Substitutions in a minibinder against a bacterial metallopeptidase family protein

The starting design was an 80-residue helical minibinder that laid its second and third helices, and the tail after them, against a bacterial metallopeptidase family protein.

Target sequence: MNRTLFEQLITHALARLPDTFRAALDNVEIVVEREPHPALLRRMGLRPDETLLGLYEGIPLPERGHGYTFAPPDIITLFQGPIEREAHGDPDAIAQLVEDVLLHELAHYFGFDEEQIRQIEAERDRQRQQHNQGGSA

Starting design: MSSFEERMEAFLEKVESLVERGAGEEDIEEALEEAFEFFREFVRESSLLGREEREGLAELFRDILFRLFIRLYGRFKERR

Modelled complex:
Amino acid sequence: MNRTLFEQLITHALARLPDTFRAALDNVEIVVEREPHPALLRRMGLRPDETLLGLYEGIPLPERGHGYTFAPPDIITLFQGPIEREAHGDPDAIAQLVEDVLLHELAHYFGFDEEQIRQIEAERDRQRQQHNQGGSA
Amino acid sequence: MSSFEERMEAFLEKVESLVERGAGEEDIEEALEEAFEFFREFVRESSLLGREEREGLAELFRDILFRLFIRLYGRFKERR
């Protein structure tokens, strides 16, 4: 899809966040790039045939101190090419994956560790499965 | 330190009670707003605290956020 339509998916995902989470975003910039640069992949220890869907770079919220006032913005990057390929170009799958990637990077911003993120994602998966199965059981 | 820490511990007990009794989404969101108010106060106070105290309070804040966040993480606002 074109860049503008992809960026609208991000805007919609942010608008769907609980108001308190969205209000807690401070000094954070969300950007879109077509592809992760090969130098980034090498820095992350990824092989040339591996990729990234998203990336959080910054100082997580609980780790900020009084000197943070002069820090550059935290950056959440979504990689449009990898996301579209993972979704096989399906617009509904792209929209869902944008939301999932954004939440994953926001969990890093909130300072959650890998075990906490795993538990949050598992709970989200359970809730989606229950919702999809009709709810009477 | 002792006043702020006491208030934060009392807030954690409130959060645990909300979670234990299955409080609704609106109550959980109100608790999140209160948690971020504590966080903003923590940032203001952090220059007055020793490293061990800051780390302990940051852990407490993270635990509070986690308990509240996991209740809402999979629940984006409904589509219009």

The binder's Leu32, Phe36, Phe66 and Phe69 covered a largely hydrophobic patch formed by the target's Phe21, Leu61, Phe110 and Phe112. On one side, the binder's Phe39 and Phe61 met target Pro62. On the other, its Tyr73 and Phe76 reached target Leu103 and Leu17, respectively. All structures and effects on binding described here were computed, not measured, and may be mistaken.

The first mutant, F39N+F61V+Y73L+G74K, was predicted to be neutral. Asn39 lost target Pro62, while Val61 still reached it. Leu73 gave up the tyrosine's hydrogen bond to the backbone of target Leu103 and packed against Ile120 and Glu123, and Lys74 only grazed target Gln127. The starting sequence remained the working design.

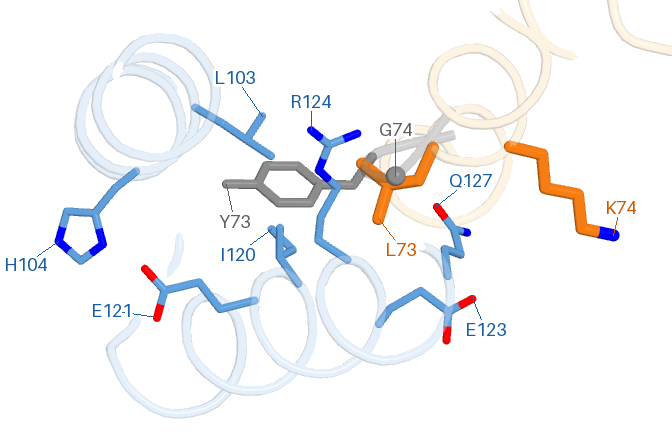
Y73L and G74K near target Leu103, Ile120, Glu123 and Gln127, with old side chains in gray, new ones in orange and target residues in blue. In every panel, a dashed line is a polar contact in that particular model; some don't hold up in repeat predictions, and the text doesn't count them.

With F39Q+E55D+R62K+Y73L, the modelled interaction got stronger. Gln39 hydrogen-bonded to the backbone of target Leu61, which neither phenylalanine nor the shorter asparagine had done. Lys62 lost the arginine's hydrogen bond to target Gly111 but formed a salt bridge with Asp113, and Asp55 made no lasting contact. Since Y73L also appeared in the neutral mutant, the new polar pairings were the likelier source of the gain. This became the working design.

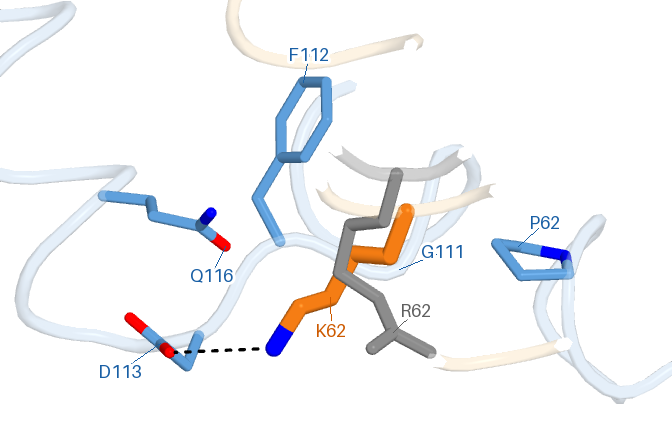
R62K beside target Pro62, Gly111, Phe112 and Asp113.

F76H+R79Q+R80Q was expected to hurt. Phe76 had packed against the target's Leu17, Pro18 and Leu103, whereas the more polar histidine only hydrogen-bonded to the backbone of Arg16. Gln79 lost the arginine's salt bridge to target Glu99 and its hydrogen bond to Gln96, and position 80 had no stable contact either way. Either loss could have mattered, and the mutant was dropped.

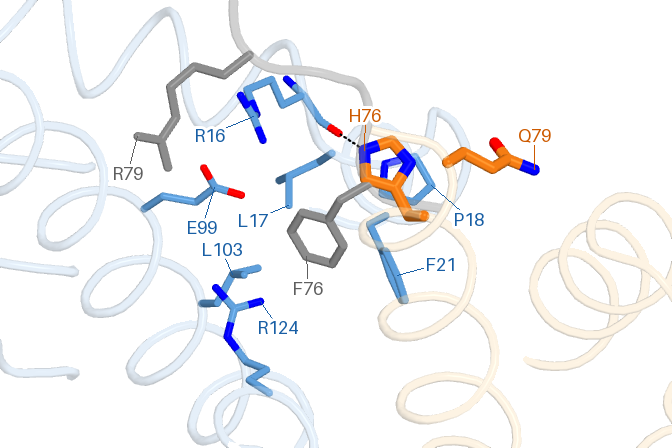
F76H and R79Q with target Arg16, Leu17, Pro18, Glu99 and Leu103.

F42D+A58F+F76V was predicted to be severely damaging and was discarded. The binder could not be placed reliably, so there were no new contacts to read. Phe58 may have crowded target Pro62, where alanine had fitted, and Val76 may have been too short to replace the ring. Asp42 also put a charge where phenylalanine had skimmed target Pro62 and Arg64.

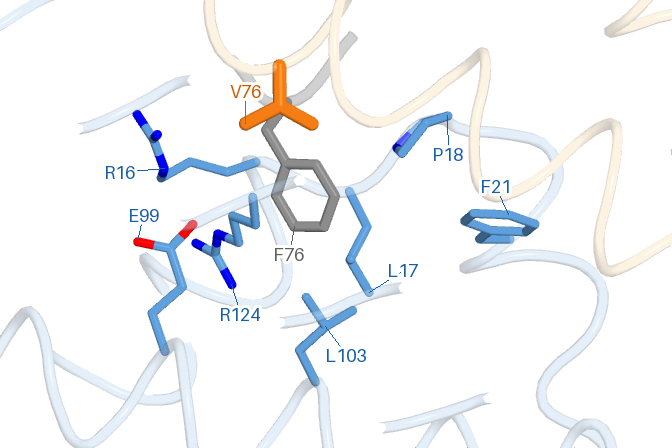
F76V among target Leu17, Pro18 and Leu103.

The modelled interaction got weaker with E33M+S46T+F66W+R75V, which was not kept. Met33 still touched target Thr20, and Trp66 reached the same target residues as phenylalanine, so its bulk added no partners. Thr46 lost the serine's hydrogen bond to the backbone of target His66, and Val75 drew away from target Pro18. The binder's Lys62 also lost its salt bridge to Asp113.

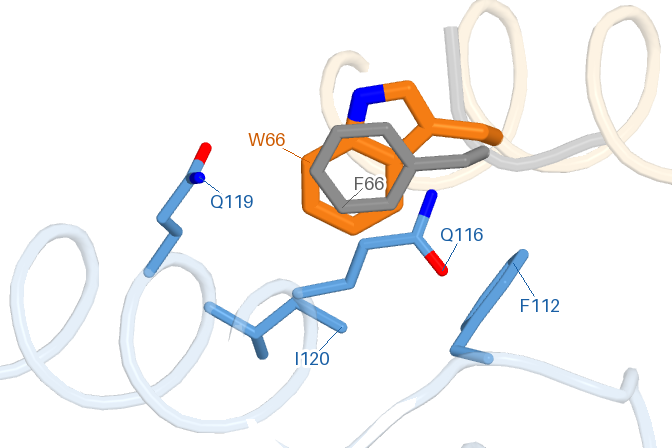
F66W against target Phe112, Gln116, Gln119 and Ile120.

L32M+R80Q was predicted to be beneficial and was carried forward. Leucine had touched the target's Thr20 and Phe21, while methionine met only Phe21, and the binder's Phe69 newly reached target Leu106. Position 80 again had no stable contact. The flexible methionine may have let the hydrophobic core settle, although the contacts gave no clear explanation.

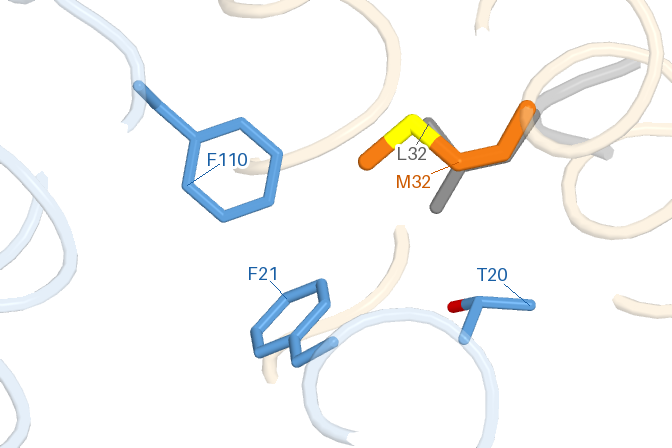
L32M near target Thr20, Phe21 and Phe110.

E33R+F76H was predicted to be deleterious. Position 33 only brushed target Thr20 with either charge. His76 kept the target's Leu17 and Pro18 and hydrogen-bonded to the Arg16 backbone, but lost the phenylalanine's packing against Glu99, Leu103 and Arg124. The hydrogen bond was apparently poor compensation, and the working design stood.

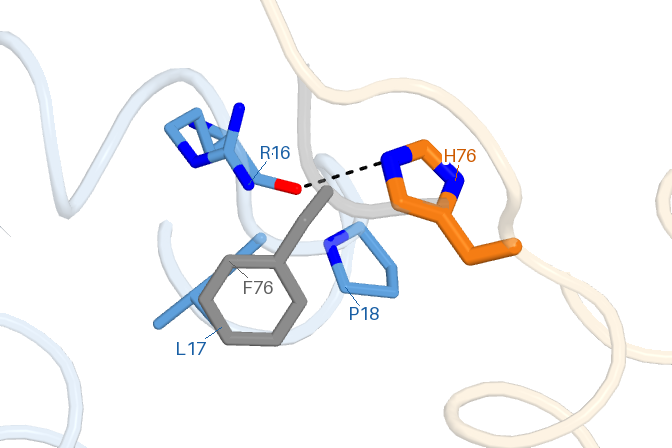
F76H beside target Arg16, Leu17 and Pro18, with the old binder superimposed on the new pose.

A58T+L65Y was predicted to stabilize the complex. Alanine had simply rested on target Pro62, but threonine also hydrogen-bonded to its backbone and touched Glu63. Tyr65 kept the leucine's contacts with target Phe110 and Phe112 and extended to Leu61 and Pro62, plausibly filling space between those two patches. The binder's Lys62 switched its salt bridge from Asp113 to Glu63. Both substitutions joined the working design.

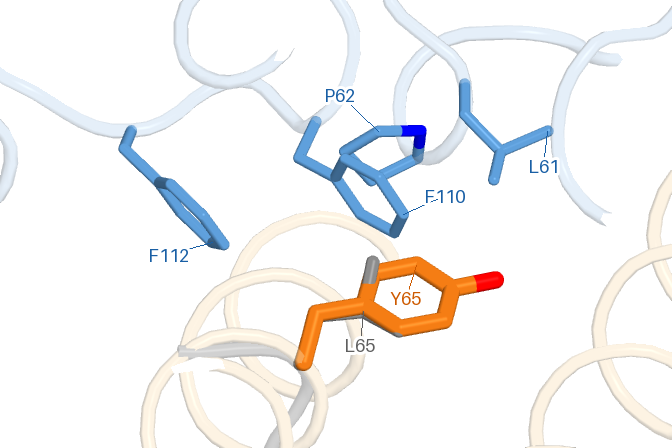
L65Y among target Leu61, Pro62, Phe110 and Phe112.

R75V+F76V was expected to hurt badly. Val75 lost the arginine's contact with target Pro18. Val76 touched only that proline, where phenylalanine had spanned from the target's Arg16 and Leu17 across to Leu103 and Arg124. The binder's Leu73 also came away from Ile120 and Glu123. A short, branched side chain at 76 probably left this site underfilled, and the mutant was rejected.

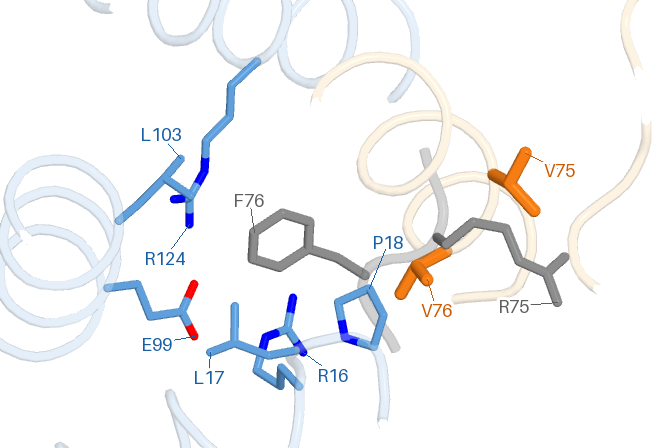
F76V and R75V near target Leu17, Pro18, Leu103 and Arg124.

M8V+R54K+E78Q was predicted to be advantageous and became the working design. Lys54 packed against target His66, where arginine had made no lasting contact. Nearby, the binder's Asp55 gained a hydrogen bond to His66 as its Ser46 lost one, and its Phe42 and Ser46 settled onto target Gly65. Position 8 stayed off the interface and position 78 still only skimmed target Arg16, so the gain may have come from the rearrangement around this loop.

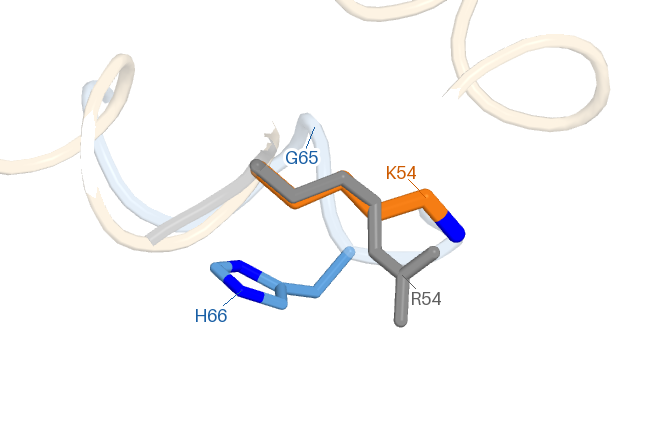
R54K next to target Gly65 and His66.

M1G+D27E was predicted to be tolerated, with no real change. Neither position held a contact with the target before or after, which fitted that result. The working design stayed as it was.

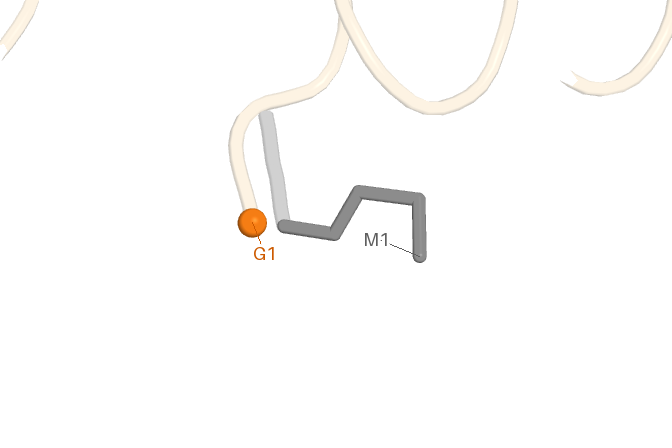
M1G, with no target residue near enough to be drawn.

The modelled interaction got much weaker with M32L+K54F+D55H+L72K, and it was set aside. Methionine, by now against target Thr20 and Phe110, gave way to a leucine touching only Phe21. Phe54 met target Gly65 instead of His66, and the binder's hydrogen bonds from positions 55 and 58 to His66 disappeared. Lys72 added a contact with target Pro18 but brought a charge next to the hydrophobic Phe21. Any of these could have contributed.

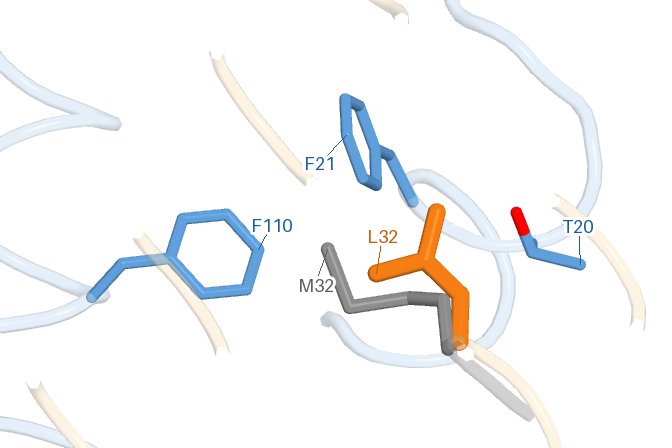
M32L with target Thr20, Phe21 and Phe110.

R51K+F61L+Y65N+F76I was predicted to destabilize the complex and was not adopted. Lys51 remained marginal to target His66, and Leu61 kept target Pro62. Asn65 hydrogen-bonded to the backbone of target Phe110 but could not reach the target's Leu61 and Pro62 as tyrosine had. Ile76 preserved most of the phenylalanine's partners, missing Glu99. Thinner hydrophobic packing was a plausible cause, as the binder's Phe69 and Leu73 also lost contacts.

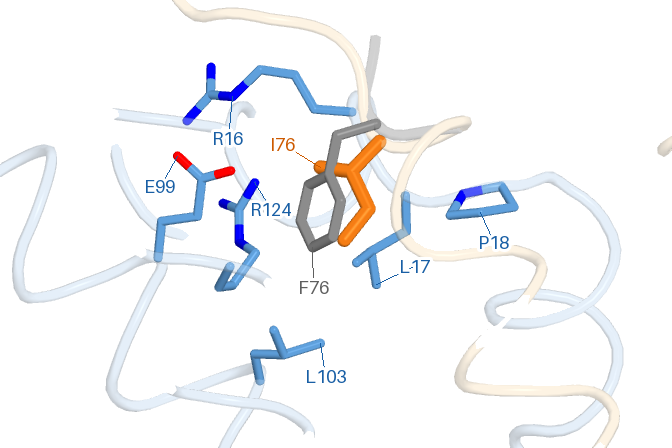
F76I among target Arg16, Leu17, Pro18, Glu99, Leu103 and Arg124.

R51E+K62Y+L72I+R75K was predicted to be strongly deleterious. Tyr62 packed against more of the target but replaced the salt bridge to Glu63 with a hydrogen bond. Ile72 kept target Phe21 and added Pro18, which Lys75 left, while Glu51 stayed at the fringe of target His66. Losing the charge pair may have mattered, though the contacts did not fully explain so large a drop. The mutant was discarded.

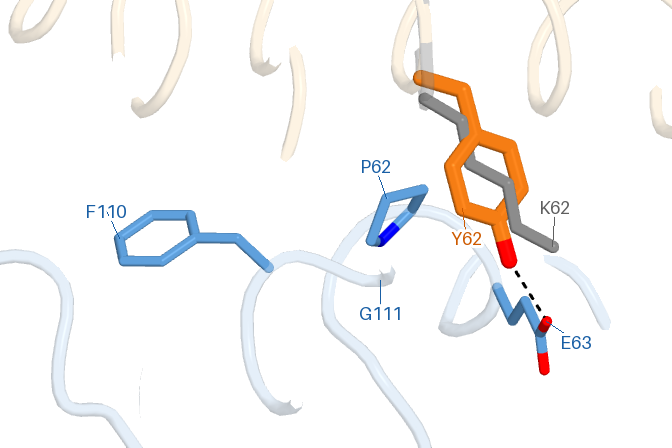
K62Y beside target Pro62, Glu63 and Gly111.

T58Y+K62S+F66Q+R79Y was expected to hurt severely, and it too was dropped. No trustworthy arrangement of the complex emerged. The substitutions removed the threonine that hydrogen-bonded to target Pro62 and His66, the lysine paired with Glu63, the ring on Phe112 and Ile120, and the arginine against Arg16. As with phenylalanine earlier, a large ring at binder position 58 may not have fitted.

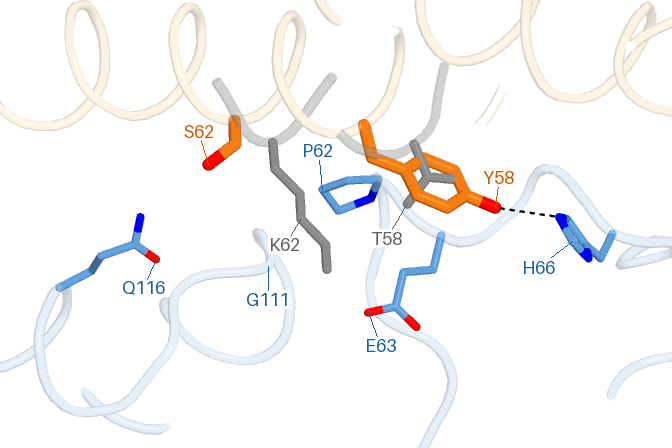
T58Y and K62S near target Pro62, Glu63 and His66.

F76H+K77D was predicted to be highly damaging and was rejected. His76 again fell short of target Leu103 and Arg124. Lys77 had formed a salt bridge with target Asp19, and had packed and hydrogen-bonded against Arg16. Aspartate lost all of this and sat near the like-charged target Glu99. The drop exceeded those of the earlier His76 mutants, suggesting an added cost from the charge reversal.

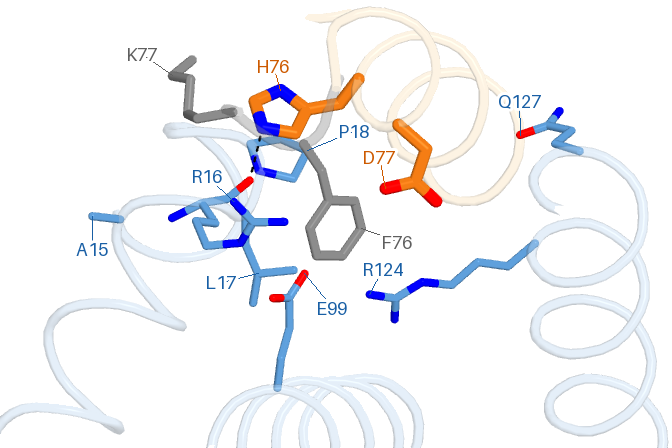
F76H and K77D with target Arg16, Leu17, Pro18 and Glu99.

For R51Q+K77D, the modelled interaction got far weaker, leaving the working design in place. Gln51 gained a hydrogen bond to target His66 while the binder's Asp55 lost its own. Asp77 abandoned the target's Arg16 and Asp19 for a salt bridge with Arg124 and a contact with Arg128. The new charge pair apparently could not replace the old attachment.

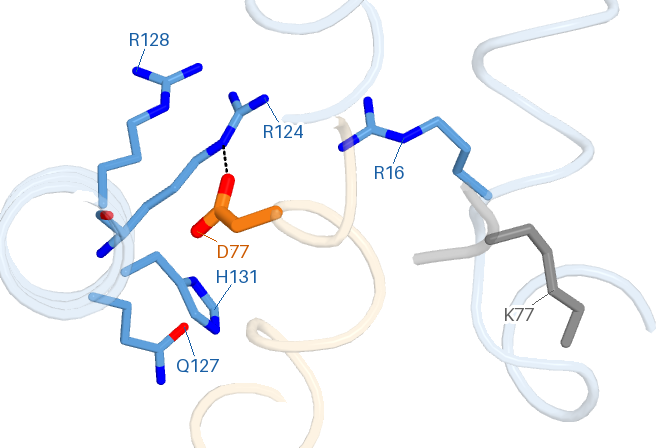
K77D near target Arg16, Arg124 and Arg128, with the old binder superimposed on the new pose.

R40A+K77D was predicted to destabilize the complex greatly and was not kept. Position 40 had no stable target contact in either form. Asp77 again left Asp19 for target Arg124, and the binder's Leu73 and Phe76 lost Phe21 and Pro18, respectively. K77D was thus the likeliest cause, although it was never tested alone.

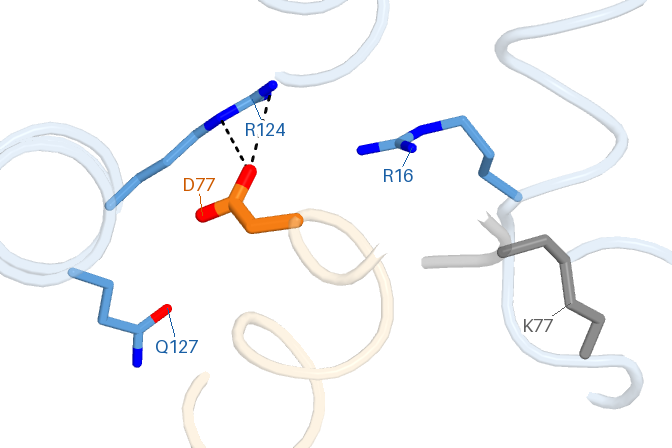
K77D near target Arg16, Arg124 and Gln127, with the old binder superimposed on the new pose.

The best design overall carried M8V+L32M+F39Q+R54K+E55D+A58T+R62K+L65Y+Y73L+E78Q+R80Q. It was predicted to bind far better than the starting design, with a confidently modelled interface.

Final design: MSSFEERVEAFLEKVESLVERGAGEEDIEEAMEEAFEFQREFVRESSLLGREEKDGLTELFKDIYFRLFIRLLGRFKQRQ

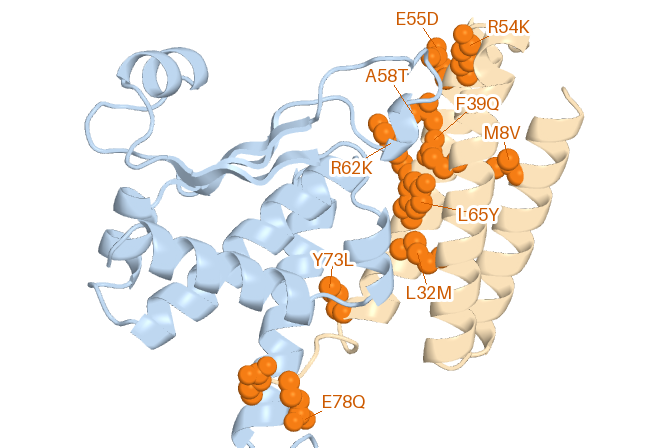
The whole final complex, with the target in pale blue, the binder in pale orange and side chains that differ from the start as orange spheres.

For this target, the predictions favored a broad hydrophobic core with polar contacts at its edges, though combined substitutions made each individual preference an inference. In the core, the binder's Met32, Phe36, Tyr65, Phe66, Phe69 and Leu73 covered the target's Phe21, Leu61, Leu103, Phe110, Phe112 and Ile120. Along the target stretch from Leu61 to His66, the favored binder residues were Gln39 and a small Thr58 for backbone hydrogen bonds, Lys62 for a nearby carboxylate, and Lys54 and Asp55 against His66. In the tail, the predictions favored Phe76 reaching from target Leu17 to Leu103, Arg75 on Pro18 and a positive Lys77 facing Asp19.

The choices to avoid, by the same predictions, were aspartate at binder position 77, smaller or more polar residues at 76, bulky rings at 58, uncharged residues at 62, and short polar side chains in the core. Extra hydrogen bonds or salt bridges were not enough in mutants that gave up this packing or the attachment at Lys77.